Substitutions in a minibinder against an Actinomycetes sulfur-transfer protein

The target is tRNA 2-thiouridine synthesizing protein A/cysteine desulfurase from Actinomycetes.

Target sequence, which may be one domain of the protein: MSAPAPDLELDCRDLRCPRPVIELARHLAEVPVGGVLAVVATDVAARTDVPAWCRMRGQEFLGEDAADDGAPRYLVRRLS

Starting design, a 75-residue minibinder: GPRVVFPVYIDTKHDFAIVLIREGDERHLVFIPSIEEAKKYIEEVKKRYRLLRMTKSIDPDDPNIVIFELEVLEN

A model of the two together, with the target as the first chain:
């Protein structure tokens, strides 16, 4: 019951919408195609924004788990 | 009619924009893949609605993010 280890983890704690998605958009290219980017975010809007961004950009939303401190973590596989 | 605010966040270093749109109870995020397309988006909002006010600011935490807020009247 675990997602693949991310290639990059973005600390977006305490960033308000839409900043976690801006950081996702900025940094996805730093992950190889097929790789995984994690976004740790505490603004509840990220729960809907990250999957929506993935749909718009043709990337794969892998799901949500938790960071070491319990903060929500959103996992994205780069497809292009 | 009711006032609507369209916040448009432009990332000037990475050349994209994000718009937050509220339609009733739903929240929609729009990704715009370039500043040029973001400018076109802003002009289309100005054509489709009665523009009351447009403000430009810099994100206080990130100088590469320019925020345009368009306050309009919905017909």
């Amino acid at each position: 019951m675990s997602a693949p280890a991310p290639d990059l983890e973005l600390d977006c704690r305490d960033l308000r919408c839409p900043r976690p998605v801006i950081e996702l958009a900025r940094h996805l290219a730093e992950v190889p195609v097929g790789g995984v980017l994690a976004v740790v975010a505490t603004d509840v809007a990220a729960r809907t924004d990250v999957p929506a961004w993935c749909r718009m950009r043709g990337q794969e939303f892998l799901g949500e788990d938790a960071a070491d401190d319990g903060a929500p973590r959103y996992l994205v596989r780069r497809l292009s | 009619g009711p006032r609507v605010v369209f916040p448009v966040y432009i990332d000037t270093k990475h050349d994209f924009a994000i718009v937050l749109i509220r339609e009733g109870d739903e929240r929609h995020l729009v990704f715009i893949p370039s500043i040029e397309e973001a400018k076109k988006y802003i002009e289309e909002v100005k054509k489709r609605y009665r523009l009351l006010r447009m403000t430009k600011s810099i994100d206080p935490d990130d100088p590469n993010i320019v925020i345009f807020e368009l306050e309009v009247l919905e017909n």

All structures and binding effects described here are computed predictions, not measurements.

Variant 1 introduces I18S and D59L into the starting design and gives a predicted loss in binding. On the binder's second strand, I18 lies against target P18, V21 and I22, whereas serine reaches only P18. Binder loop residue D59 gives up its salt bridge to target R19, although binder D61 forms one. A polar group on a nonpolar patch and the removal of a charge could each contribute. The starting sequence remains the working design.

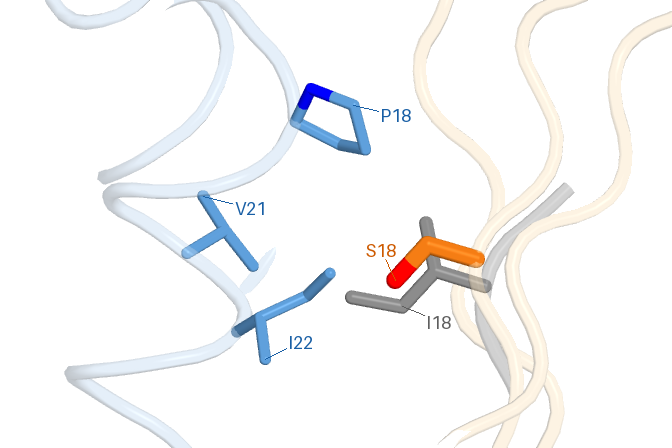
Binder I18S beside target P18, V21 and I22, with the old side chain in gray, the new one in orange and target residues in blue. Dashes in these pictures mark polar contacts in a single prediction; the text goes by what most predictions agree on, which may be fewer bonds.

Variant 2 combines G1S with L29I, and the result is a predicted gain. Binder position 1 makes no lasting contact in either form. On the third strand, I29 meets target V21, D49 and M56, just as leucine does. The contacts do not explain the gain, though a beta-branched side chain may suit the strand better. Both substitutions enter the working design.

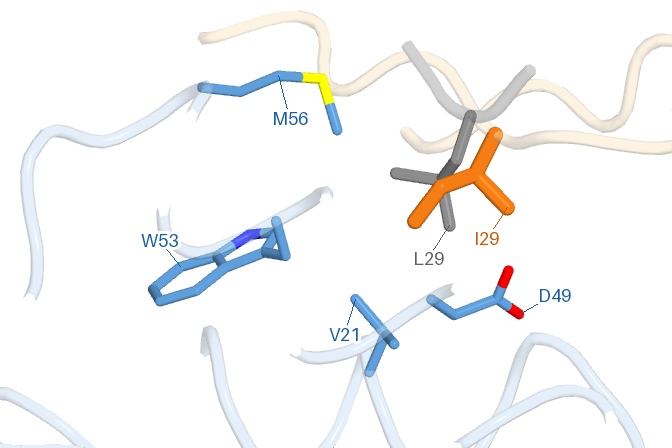
Binder L29I with target V21, D49, W53 and M56.

Variant 3, P33G with D62W, produces a large predicted loss. Binder loop residue D62 forms salt bridges with target R19 and R26, while tryptophan rests against I22 and R26. Glycine removes the marginal contact of binder P33 with target R57. The binder shifts, and its D11 also parts from target R26. Lost charge pairing is a plausible cause, but added loop flexibility may matter too. Neither substitution is kept.

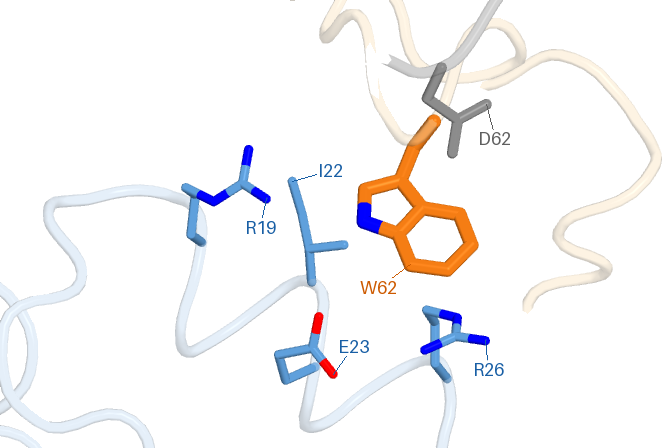
Binder D62W near target R19, I22, E23 and R26, with the earlier binder superimposed on the new pose.

Variant 4 carries I18V alone and yields a predicted gain. Valine keeps the contact with target P18 but no longer reaches V21 or I22, and binder F31 picks up target A25. A smaller side chain that is still nonpolar and beta-branched may let the sheet settle more comfortably against the target helix. V18 is carried forward.

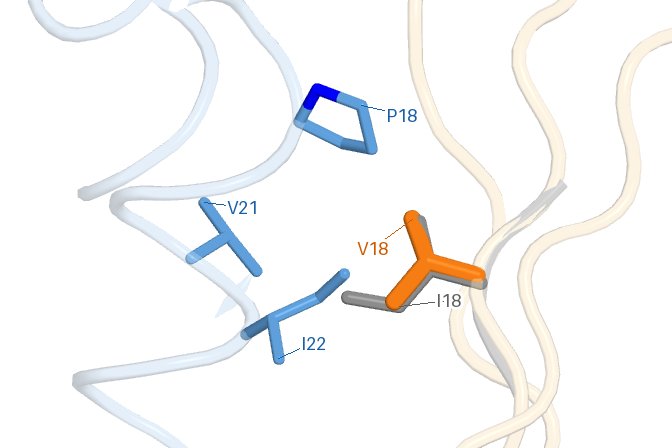
Binder I18V facing target P18, V21 and I22.

In variant 5, V18Y and F31K bring a large predicted loss. In the working design, V18 touches target P18, and F31 covers target A25, W53, M56 and R57. The variant cannot be placed reliably, so its contacts are unknown. Tyrosine may crowd the interface, and lysine would put a positive charge near target R57. Both are discarded.

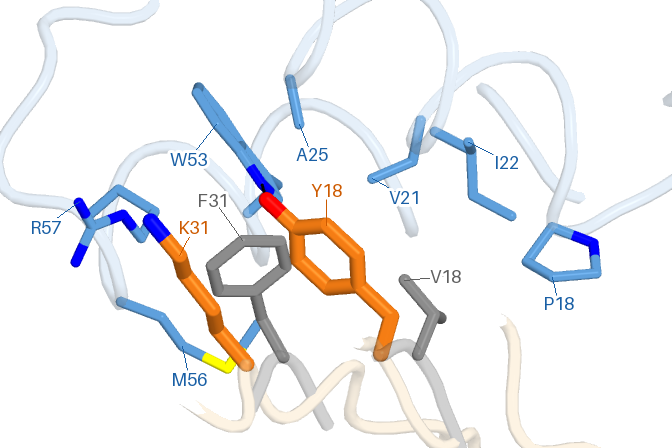
Binder F31K and V18Y with target P18, V21, I22, A25, W53, M56 and R57.

Variant 6 makes the single substitution D62Y, at a large predicted loss. Tyrosine lies along target R19, I22, E23 and R26 and hydrogen bonds to E23, but cannot replace the aspartate's salt bridge to R26. The binder moves, separating its D11 from target R26 and its Y9 and F16 from target I22. Since tryptophan here also accompanies a shift, a small acidic residue appears to help hold the binder in position. D62 stays.

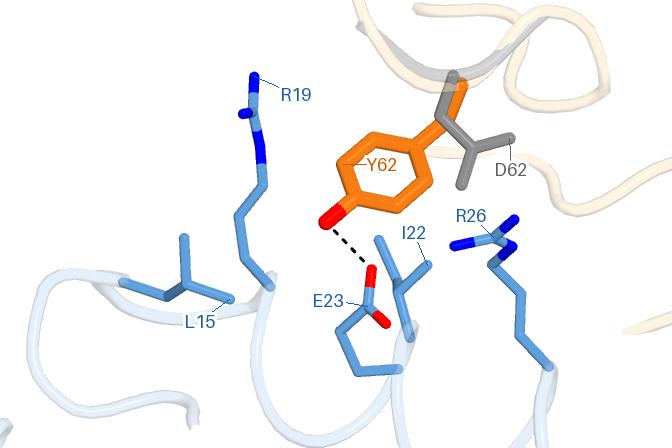
Binder D62Y near target R19, I22, E23 and R26, with the earlier binder overlaid on the new pose.

Variant 7 pairs K47R with E69T and leaves predicted binding essentially unchanged. These positions, on the binder's helix and fifth strand, have no persistent contact with the target before or after substitution, which fits the neutral result. Neither is adopted.

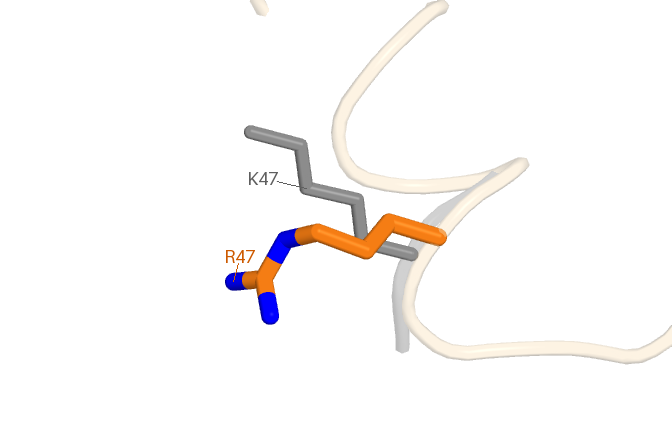
Binder K47R, with no target residue near enough to be shown.

With V18L and R27M, variant 8 shows a large predicted loss. Leucine contacts target V21 and I22 in place of P18. On the binder's third strand, methionine replaces the salt bridge from R27 to target D49 with packing against D49 and A52 and a backbone hydrogen bond to target R55. Binder F16 and L20 also lose target I22 and C17, respectively. The new contacts apparently do not make up for the old ones, and the pair is dropped.

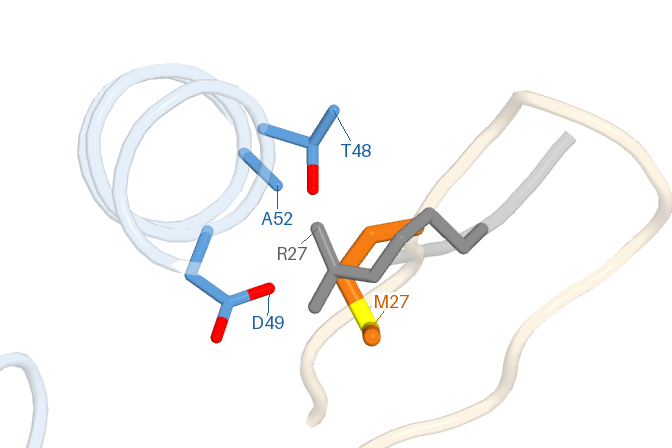
Binder R27M by target T48, D49 and A52, with the earlier binder superimposed on the new pose.

Variant 9 contains F16I and R27F, and its predicted loss is large. No dependable binding arrangement emerges. The substitutions remove both the second-strand ring that spans target I22, A25 and R26 and the charge that pairs with target D49, so either could be responsible. The working design is unchanged.

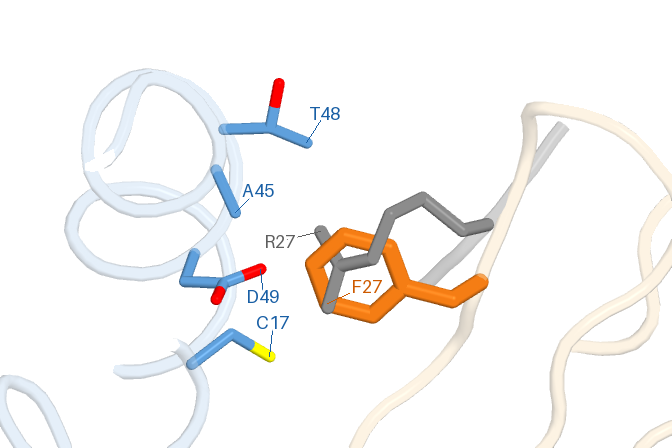
Binder R27F with target C17, A45, T48 and D49.

Variant 10 isolates R27F and gives a predicted loss. Phenylalanine forfeits the salt bridge to target D49 and finds no stable contact in return, suggesting that this site favors a positive partner. The loss is milder than in variant 9, which implies that F16I adds to the cost there. R27 is retained.

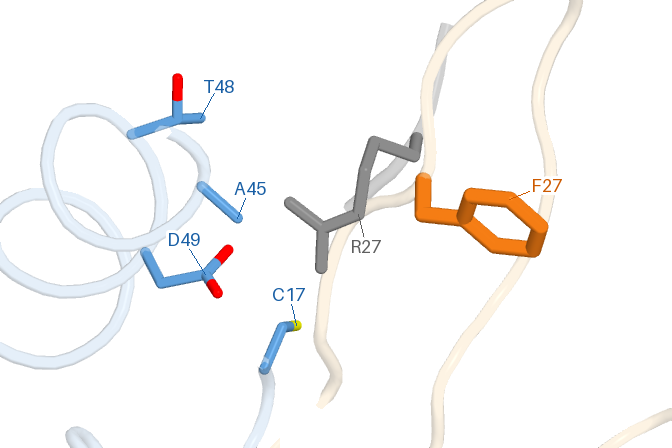
Binder R27F as a single substitution, beside target C17, A45, T48 and D49.

Y9G and L20Y, in variant 11, lead to a large predicted loss. In the working design, first-strand Y9 lies over target P18 and I22, and second-strand L20 meets target C17 and P18. The variant's position on the target is uncertain. Glycine removes packing surface and may loosen the strand, while tyrosine may be too bulky beside the target loop. Neither goes forward.

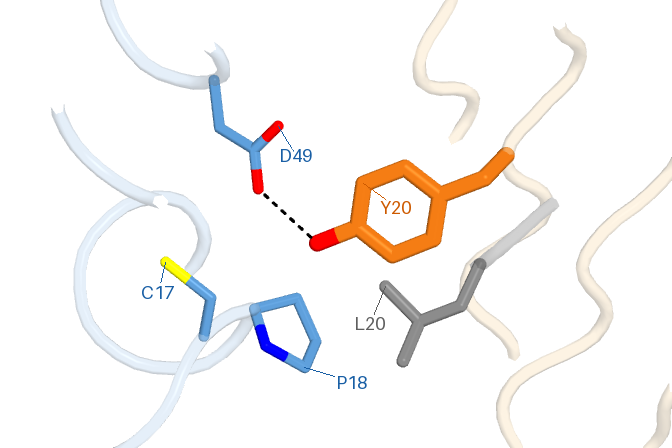
Binder L20Y near target C17, P18 and D49.

Variant 12 joins H14W to R27H and incurs a large predicted loss. Binder loop residue H14 ordinarily leans on target R26, but the variant has no reliable pose from which to read new contacts. Histidine at position 27 is shorter than arginine and mostly neutral, so it probably pairs poorly with target D49. The tryptophan's share is unresolved, and both are set aside.

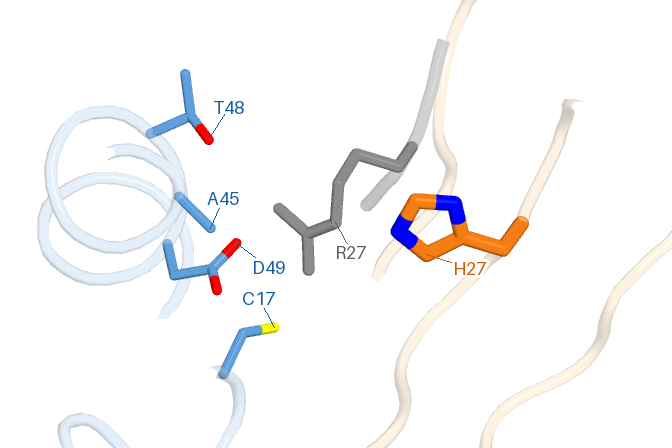
Binder R27H with target C17, A45, T48 and D49, the variant overlaid on the earlier design's pose.

Variant 13 introduces P7D and S57R, for a predicted gain. Neither binder position, on the first and fourth strands, engages the target in its old or new form. Elsewhere, binder V18 picks up target I22, and binder L20 releases target P18. These small adjustments do not clearly explain the gain, which may arise indirectly through the binder's sheet. Both substitutions join the working design.

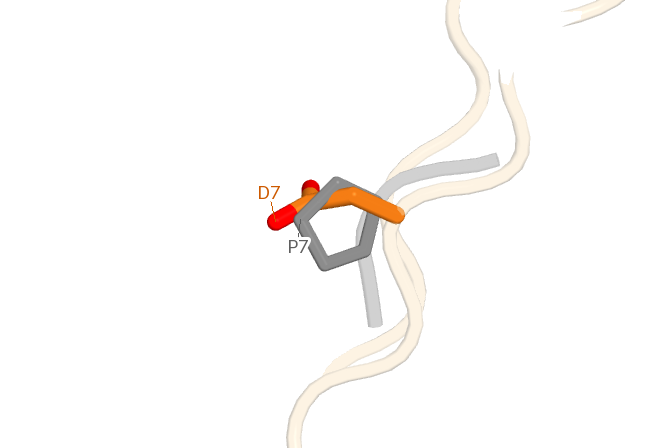
Binder P7D, with no target residue close enough to appear.

In variant 14, H14N and F31Y make no appreciable difference to predicted binding. Tyrosine preserves the phenylalanine's contacts with target W53, M56 and R57, while asparagine only grazes target R26 and binder I65 loses target I22. Position 31 seems to accept either ring, and close packing at position 14 appears dispensable. The working design keeps H14 and F31.

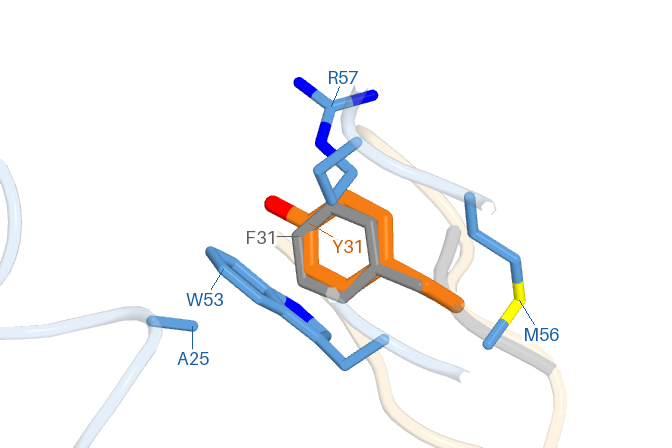
Binder F31Y with target A25, W53, M56 and R57.

Variant 15, F16V with N64E, results in a large predicted loss. Valine holds none of the ring's contacts with target I22, A25 and R26, and binder I29 comes away from target V21 and M56. Binder loop residue E64 forms a new salt bridge to target R26. The missing packing is a likely cause, though the two effects are not separated. Neither substitution is kept.

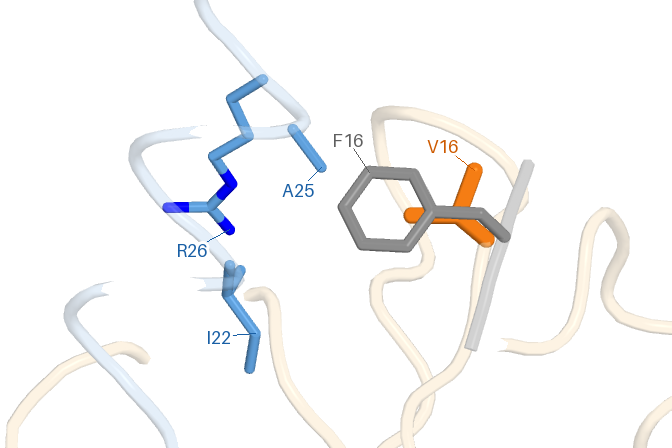
Binder F16V opposite target I22, A25 and R26.

Variant 16 carries only F31L, and a large predicted loss follows. Leucine still reaches target W53 and R57 but misses M56. Together with the tolerance for tyrosine, this suggests that the patch needs the breadth of an aromatic ring, and that nonpolar character alone is insufficient. F31 remains.

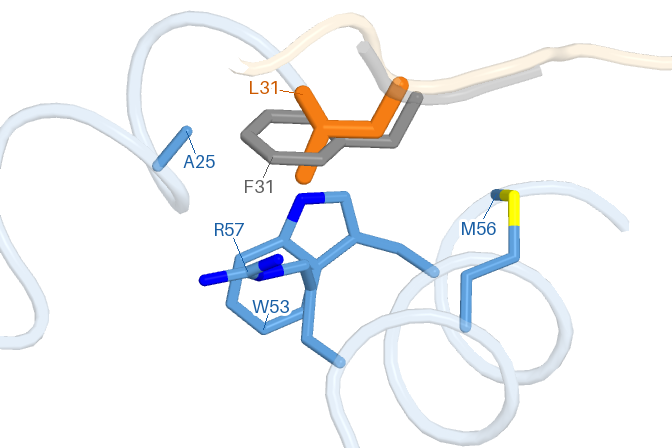
Binder F31L beside target A25, W53, M56 and R57.

F16S alone, in variant 17, gives a predicted loss. Serine makes no sustained contact where phenylalanine covers target I22, A25 and R26, and binder L20 loses target C17. Every variant with a smaller residue at position 16, polar or not, fares worse, so the ring's reach probably matters. The substitution is not adopted.

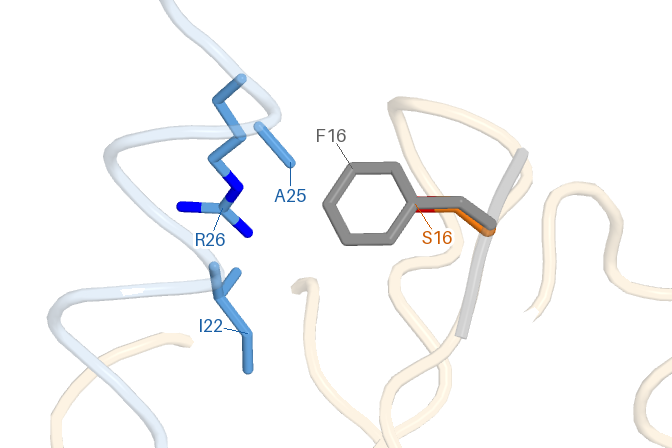
Binder F16S with target I22, A25 and R26.

The best design overall is variant 13, which carries G1S, P7D, I18V, L29I and S57R and shows a large predicted gain over the start.

Final design: SPRVVFDVYIDTKHDFAVVLIREGDERHIVFIPSIEEAKKYIEEVKKRYRLLRMTKRIDPDDPNIVIFELEVLEN

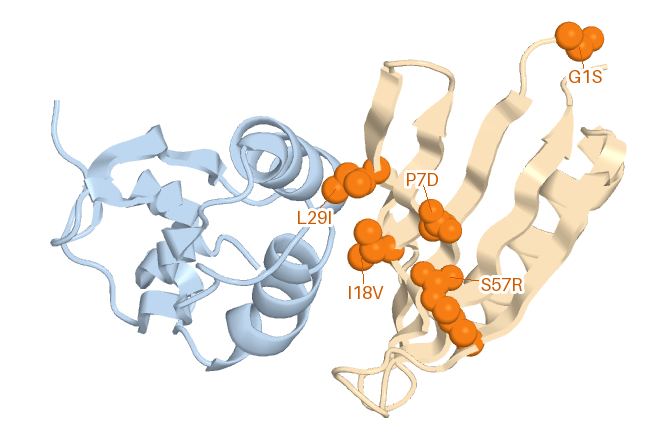
The whole final complex, with the target in pale blue, the binder in pale orange and side chains that differ from the start as orange spheres.

Against this target, the predictions favor a sheet that lays nonpolar side chains over target C17, P18, V21, I22 and A25 and extends to W53 and M56. Aromatic rings carry much of this surface: binder F16 against target I22, A25 and R26, and phenylalanine or tyrosine at binder position 31 against target W53, M56 and R57. Between them, compact valine is preferred at binder position 18. Binder Y9, L20, I29 and I65 complete the packing, though no variant isolates their individual contributions.

Around that core, the predictions favor complementary charges, with binder R27 paired to target D49, binder D11 and D62 to target R26, and binder D59 to target R19. Single substitutions support this most directly at positions 27 and 62. The changes to avoid are shrinking the rings at binder positions 16 and 31 and exchanging the charges at 27 and 62 for bulky neutral groups, even when those groups add contacts. On the weaker evidence of paired substitutions, the predictions also disfavor a polar or bulky residue at 18, glycine at 9 and tyrosine at 20.